Engineer: What surface does this antibody Fv cover on its target, the colicin D immunity protein domain-containing protein from the Chryseobacterium group?

Target: MNITRRELINICNRFLDDKISKEEIIHFATSVMFDDEDKYECEDEIVEEILAQWDNVHTQSKINTNSIKLLRNALLKMEL

Starting Fv: VH: EVKLLESGPGLVAPSESLSITCTISGFPLIFASVSWIRQPPGKGLEWLGVINMLDETLFNSLFKSRLSITRDNSKSQVFLEMDSLQTDDTAMYYCAKVRKRVPLDYWGQGTSVTVSS VL: EIVMTQSPKFMSTSIGDRVNITCKATQNIGDKLTWYQQKPGQSPQALIFLASKRNTGVPARFTGSGSGTDFTLTINNVKSEDLADYFCLQDDNGIMTFGSGTKLEIK

Predicted structure:
Amino acid sequence: MNITRRELINICNRFLDDKISKEEIIHFATSVMFDDEDKYECEDEIVEEILAQWDNVHTQSKINTNSIKLLRNALLKMEL
Amino acid sequence: EVKLLESGPGLVAPSESLSITCTISGFPLIFASVSWIRQPPGKGLEWLGVINMLDETLFNSLFKSRLSITRDNSKSQVFLEMDSLQTDDTAMYYCAKVRKRVPLDYWGQGTSVTVSS
Amino acid sequence: EIVMTQSPKFMSTSIGDRVNITCKATQNIGDKLTWYQQKPGQSPQALIFLASKRNTGVPARFTGSGSGTDFTLTINNVKSEDLADYFCLQDDNGIMTFGSGTKLEIK
Repeated sequence: MNITRRELINICNRFLDDKISKEEIIHFATSVMFDDEDKYECEDEIVEEILAQWDNVHTQSKINTNSIKLLRNALLKMEL
Repeated sequence: EVKLLESGPGLVAPSESLSITCTISGFPLIFASVSWIRQPPGKGLEWLGVINMLDETLFNSLFKSRLSITRDNSKSQVFLEMDSLQTDDTAMYYCAKVRKRVPLDYWGQGTSVTVSS
Repeated sequence: EIVMTQSPKFMSTSIGDRVNITCKATQNIGDKLTWYQQKPGQSPQALIFLASKRNTGVPARFTGSGSGTDFTLTINNVKSEDLADYFCLQDDNGIMTFGSGTKLEIK
């Protein structure tokens, strides 16, 4: 499965709509970044960096409504 | 092409503060993590700290009390501030873009800082 | 806090030789070790990441091995352009530590 900017926008929107939790975002990021079975592809460096930050134990406390909204808006702006 | 360029004062008097600017092109700063590294003349590399895309900073514990790292995404600039410089803070100062698989994948050319009276 | 012990500090070798440079970590870091080359007057450049993977454009004569706490950079068939300082780096979720460095001289 190729993880795209649009997939991350969808994940951000689901978090902002209270459809998924912070822990689910972290779990997804960890699954992609430590994909021992090669289930995922991440060819986009911007996507890779976002997932790396969501997977980072030092920064996970900073995953909140404000930070997710900023990232989602920045991704949307690039997709226009 | 991702490029980083440091700009600093060159010469700083003892006990004064250092300010260095890192300008990044070829990658949107809002999605980037940027580290600062220094290298005293003839010596090894010292990691100083990082600012990530969530605006969180992490610092080398040896320098933490003297360092501040900030950024301006609209200018694509990252700023290093270091207080209370002494002569042993004389070094080449680098900024580098962090990448998960290849940490410090893109480096600036460095800027030389000499601390002298 | 993770300490990286790198050896040797200096190495003098001849063109065509095989060189081994080692880094030891005080804690298990898995494969999260990167090797950098710094040629005289230049910024460091990544050679090997994830302990054994060559970065883009790096010649096959550079190889990395090891995992856990013990890591080795091997340079086969040393060439004159390999005159440089070499550093290992570990990255603990953003907190980074360099090895002390190895200066490679070519006789």

Analyst: A largely helical face, with a hydrophobic patch (Ile46, Ile50, Leu71, Ala74, Leu75, Met78), an acidic stretch (Glu45, Glu48, Glu49) and a loop around His58. Numbering is sequential along the target, heavy chain (HC) and light chain (LC). All structures and binding effects here are computed, with no experimental test.

Engineer: How does the first round, HC I30L + F31S + R99K, fare?

Analyst: It is predicted to destabilize the complex greatly. Originally, HC Ile30 touches target Ala74, HC Phe31 fills the hydrophobic patch, and HC Arg99 pairs with target Glu48. The variant has no reliable pose. Losing the aromatic ring is a plausible cause, though the mutations aren't separated.

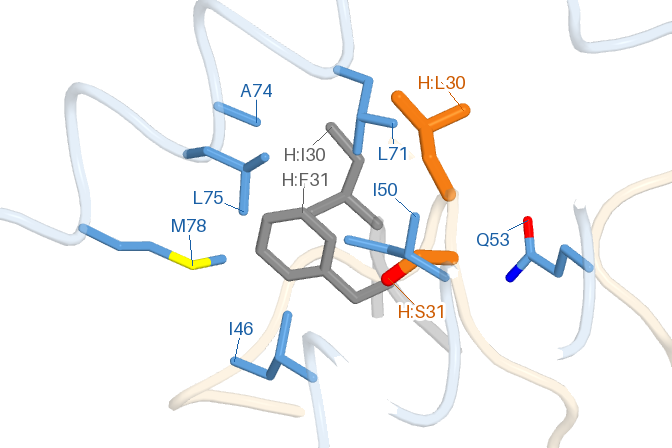
HC F31S and I30L by target Ile46, Ile50, Leu71 and Leu75, with old side chains gray, new ones orange and target residues blue. In every panel, a dashed line is a polar contact in that particular model; the text goes by what most predictions agree on, which may be fewer bonds.

Engineer: What about HC L54E, in CDR-H2?

Analyst: Expect a weaker binder. The leucine rests against target Lys62. Glutamate might seem a natural partner for lysine, but no dependable pose emerges to explain the loss.

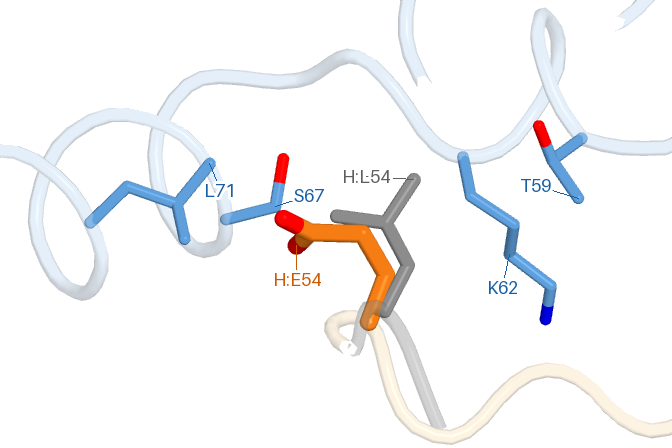
HC L54E laid onto the earlier pose, near target Thr59 and Lys62.

Engineer: And HC F31Y + K100N with LC N93E?

Analyst: The set is predicted to be harmless, without gain, so the incumbent stays. The pose shifts: HC Tyr31 leaves target Ile46 and Met78 and hydrogen-bonds to Trp54 and the Lys62 backbone. HC Asn100 loses the lysine's packing on target Met33, and LC Glu93 loses the asparagine's hold on the Asn56–His58 loop. New contacts may offset those lost.

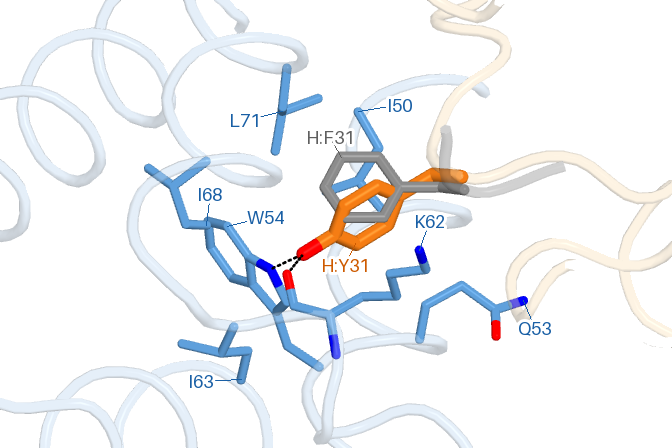
HC F31Y, with the old binder laid onto the new pose, near target Trp54 and Lys62.

Engineer: What does HC S33G do?

Analyst: Predicted affinity hardly moves. Serine's hydrogen bond to target Gln53 disappears, while the HC Leu54 backbone gains one to target Lys62. The serine's bond seems dispensable, but the mutation isn't kept.

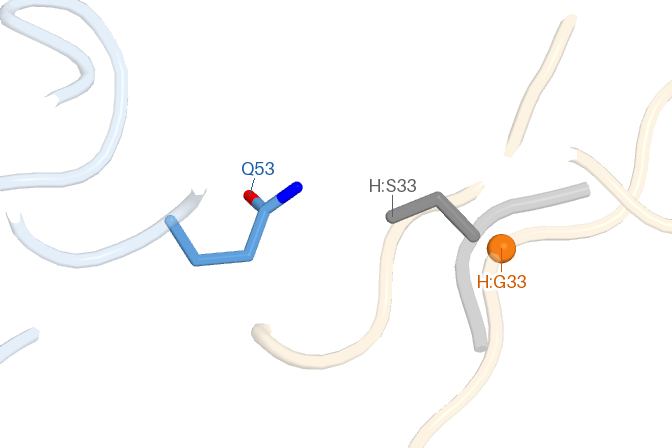
HC S33G beside target Gln53.

Engineer: HC P28K, in CDR-H1?

Analyst: It is predicted to impair binding. Proline lies against target Ile46 and Met78, and the lysine variant can't be placed confidently. A flexible, charged residue probably suits that greasy spot poorly.

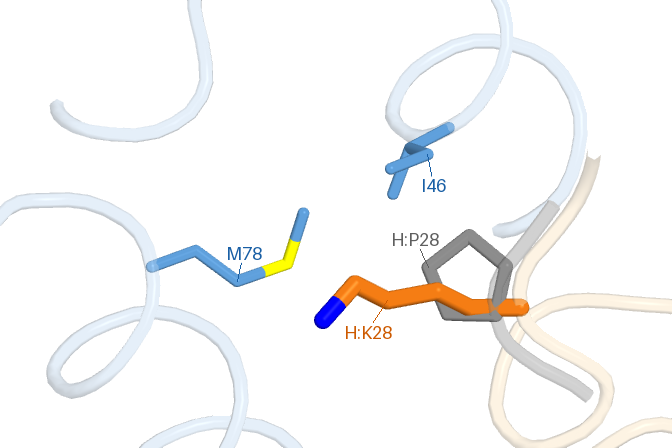
HC P28K near target Ile46 and Met78.

Engineer: How about HC P28S + F31W + R99K?

Analyst: This is expected to reduce affinity sharply, and its pose is uncertain. It replaces two residues on the hydrophobic patch and the partner of target Glu48. Tryptophan may be too bulky, but blame can't be assigned.

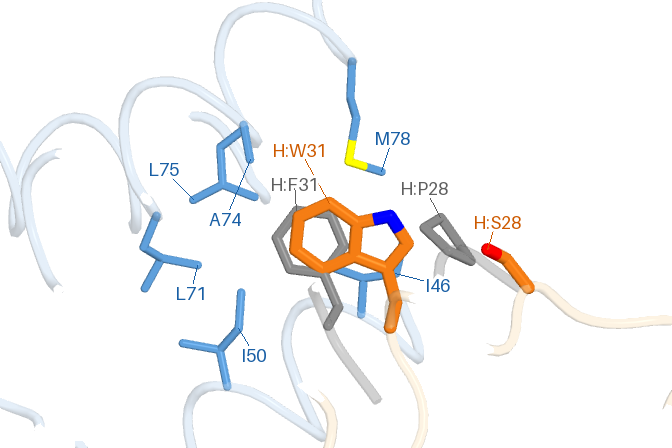
HC F31W and P28S by target Ile46, Ile50, Leu75 and Met78.

Engineer: What happens with HC K100W, in CDR-H3?

Analyst: It is predicted to stabilize the complex and becomes the incumbent. Lysine packs against target Met33 and Ala52, tryptophan against Met33 and Glu48. The broad ring presumably buries more surface, outweighing the lost links from HC Arg99 to target Glu48 and HC Asn52 to target Gln53.

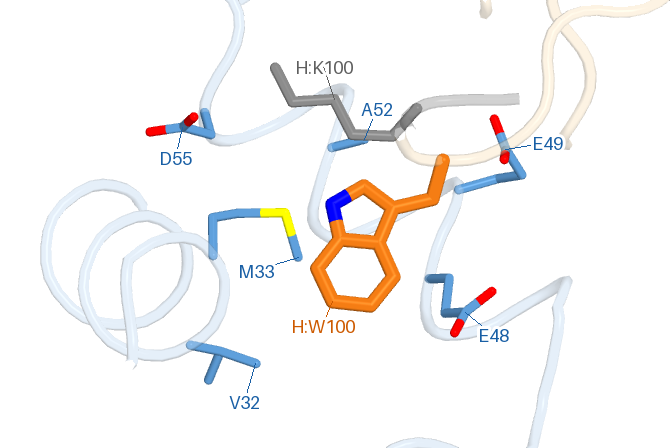
HC K100W among target Met33, Glu48 and Ala52.

Engineer: And HC F31Y alone, on that incumbent?

Analyst: A much weaker binder is expected. Phenylalanine's packing across the patch gives way to an unresolved pose, perhaps because a hydroxyl is costly to bury there. Tyrosine's earlier tolerance came with different accompanying residues and a shifted pose.

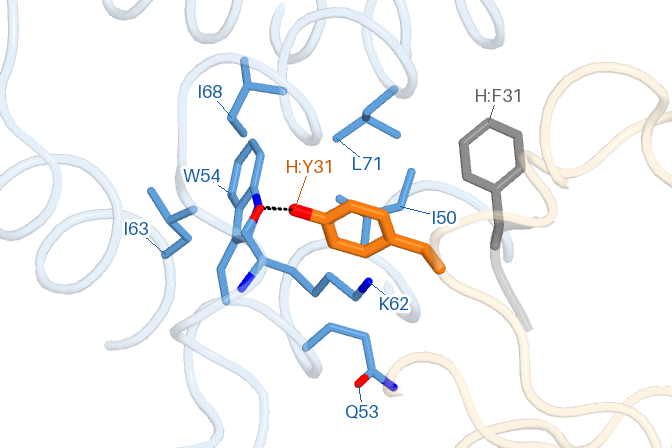
HC F31Y with target Ile50, Trp54, Lys62 and Leu71.

Engineer: HC R99K by itself?

Analyst: It is predicted to be harmless, no more, and isn't carried forward. Arginine now packs on target Glu45, which lysine only grazes, while HC Lys97 gains a salt bridge to target Glu49. This suggests the earlier large losses owe more to the CDR-H1 mutations.

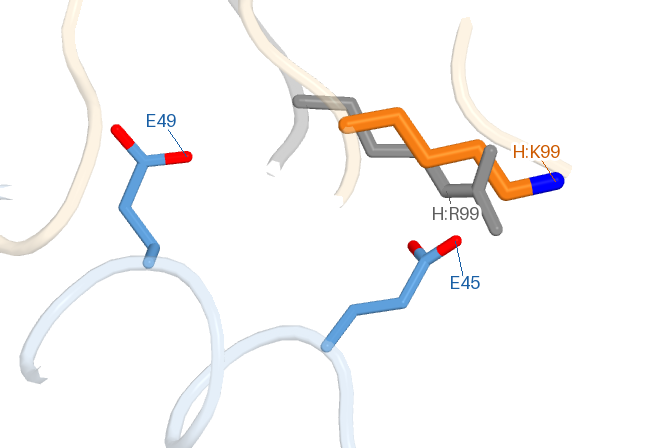
HC R99K near target Glu45 and Glu49.

Engineer: What of HC I30R + N52F + L54D?

Analyst: Together they are expected to enhance affinity greatly, making a new incumbent. HC Arg30 only brushes target Leu70, Leu71 and Ala74, where isoleucine packed on Ala74. HC Phe52 keeps asparagine's contact with target Thr59. HC Asp54 trades leucine's contact with target Ser67 for Gln53 and Thr59, staying against Lys62, whose charge may suit it. Glutamate's earlier loss shows that charge alone is insufficient. Salt bridges also form from HC Lys97 and Arg99 to target Glu49 and Glu48. No single mutation can claim the gain.

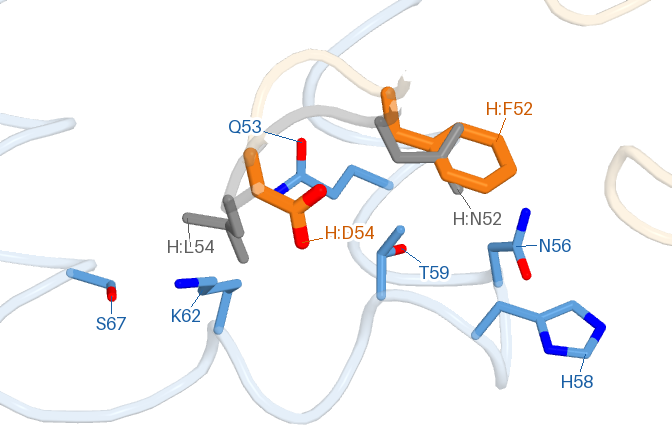
HC L54D and N52F near target Gln53, Thr59 and Lys62.

Engineer: Then HC R30L?

Analyst: That is predicted to be harmful. Leucine just skims target Ala74, and arginine's contacts are faint too, so they explain little. Arginine may suit an exposed rim on an acidic target.

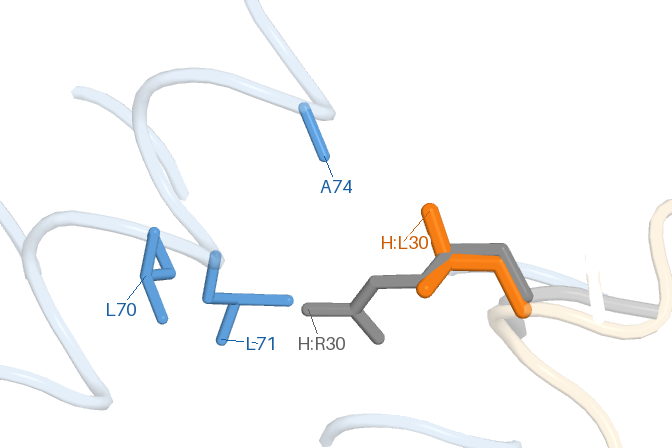
HC R30L by target Leu70, Leu71 and Ala74.

Engineer: And HC F27W + F31Y + W100T?

Analyst: Binding is predicted to be severely impaired, with no trustworthy pose. The incumbent's HC Phe27 lies on target Glu45 and Ile46, HC Phe31 on the patch, and HC Trp100 on target Val32, Met33, Glu48 and Ala52. The tyrosine could account for the loss, leaving the other mutations unjudged.

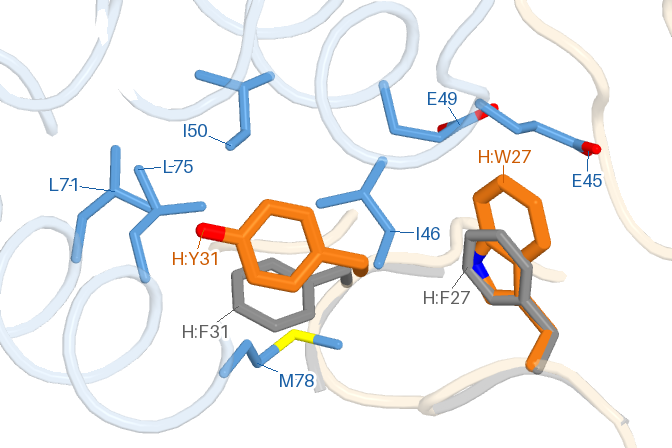
HC F31Y and F27W laid onto the earlier pose, near target Glu45, Ile46 and Ile50.

Engineer: What does HC F52L give?

Analyst: Reduced affinity is expected. Both side chains pack on target Thr59, so the contacts don't show why. A flat ring may cover that loop better.

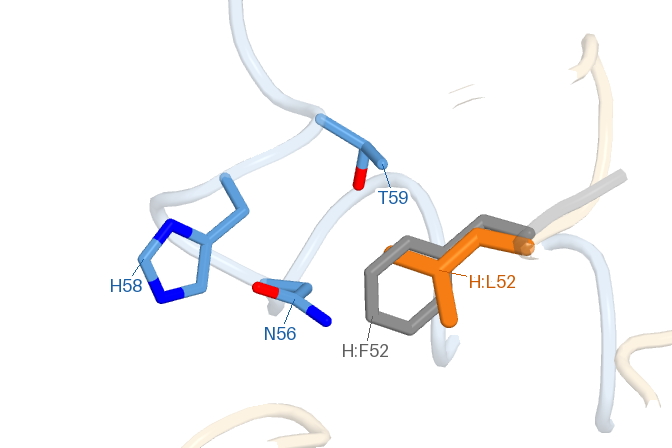
HC F52L beside target Asn56, His58 and Thr59.

Engineer: How does HC R30W fare?

Analyst: It is predicted to destabilize the complex. Tryptophan packs on target Leu71 and Ala74 more than arginine does, but HC Trp100 loses touch with target Glu48. As with leucine, a hydrophobic replacement seems not to pay here.

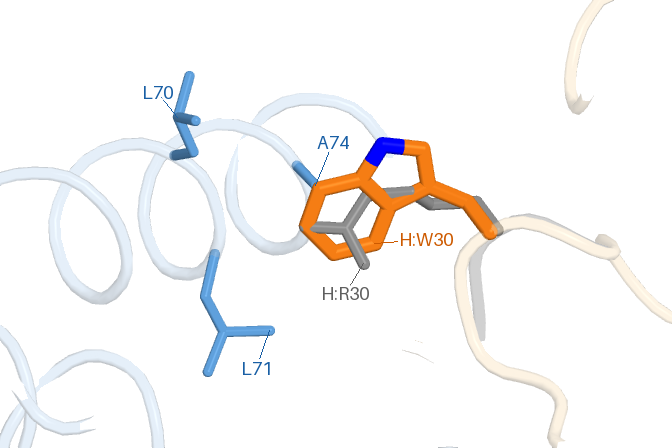
HC R30W by target Leu70, Leu71 and Ala74.

Engineer: And HC V102K, in CDR-H3?

Analyst: It is predicted to improve binding and is kept. Valine has no lasting target contact, whereas lysine packs against target Glu48 and forms a salt bridge with it. That pairing apparently outweighs losing the bridges from HC Arg99 to target Glu48 and HC Lys97 to target Glu49.

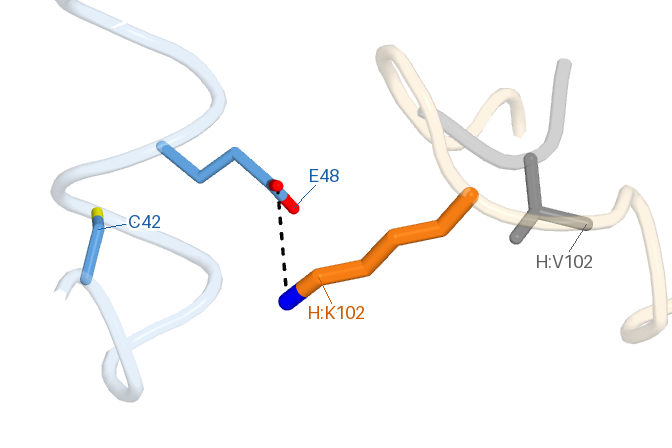
HC V102K near target Cys42 and Glu48.

Engineer: Which design is best overall?

Analyst: The one with HC I30R + N52F + L54D + K100W + V102K, expected to be a far stronger binder than the start, with a confidently modeled interface.

Final Fv: VH: EVKLLESGPGLVAPSESLSITCTISGFPLRFASVSWIRQPPGKGLEWLGVIFMDDETLFNSLFKSRLSITRDNSKSQVFLEMDSLQTDDTAMYYCAKVRWRKPLDYWGQGTSVTVSS VL: EIVMTQSPKFMSTSIGDRVNITCKATQNIGDKLTWYQQKPGQSPQALIFLASKRNTGVPARFTGSGSGTDFTLTINNVKSEDLADYFCLQDDNGIMTFGSGTKLEIK

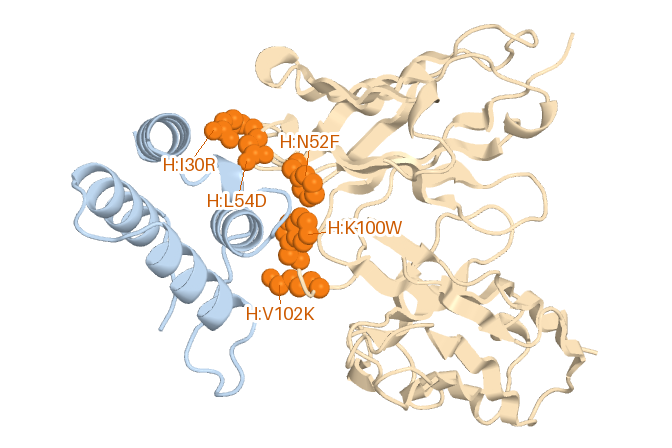
The final complex, with target pale blue, binder pale orange and side chains differing from the start as orange spheres.

Engineer: So what does this target want?

Analyst: The predictions favor nonpolar residues on its hydrophobic patch, centered on HC Phe31 and flanked by HC Phe27 and Pro28. Its acidic stretch suits positive charges, with HC Lys97 and Arg99 on target Glu45 and HC Lys102 on target Glu48, alongside the large ring of HC Trp100. They also favor aromatic HC Phe52 over the target's His58–Thr59 loop and arginine at HC 30. HC Asp54 fits by target Lys62, though its own contribution is unresolved. Avoid replacing HC Phe31, even with tyrosine, and avoid lysine at HC 28, glutamate at HC 54, leucine at HC 52, and leucine or tryptophan at HC 30.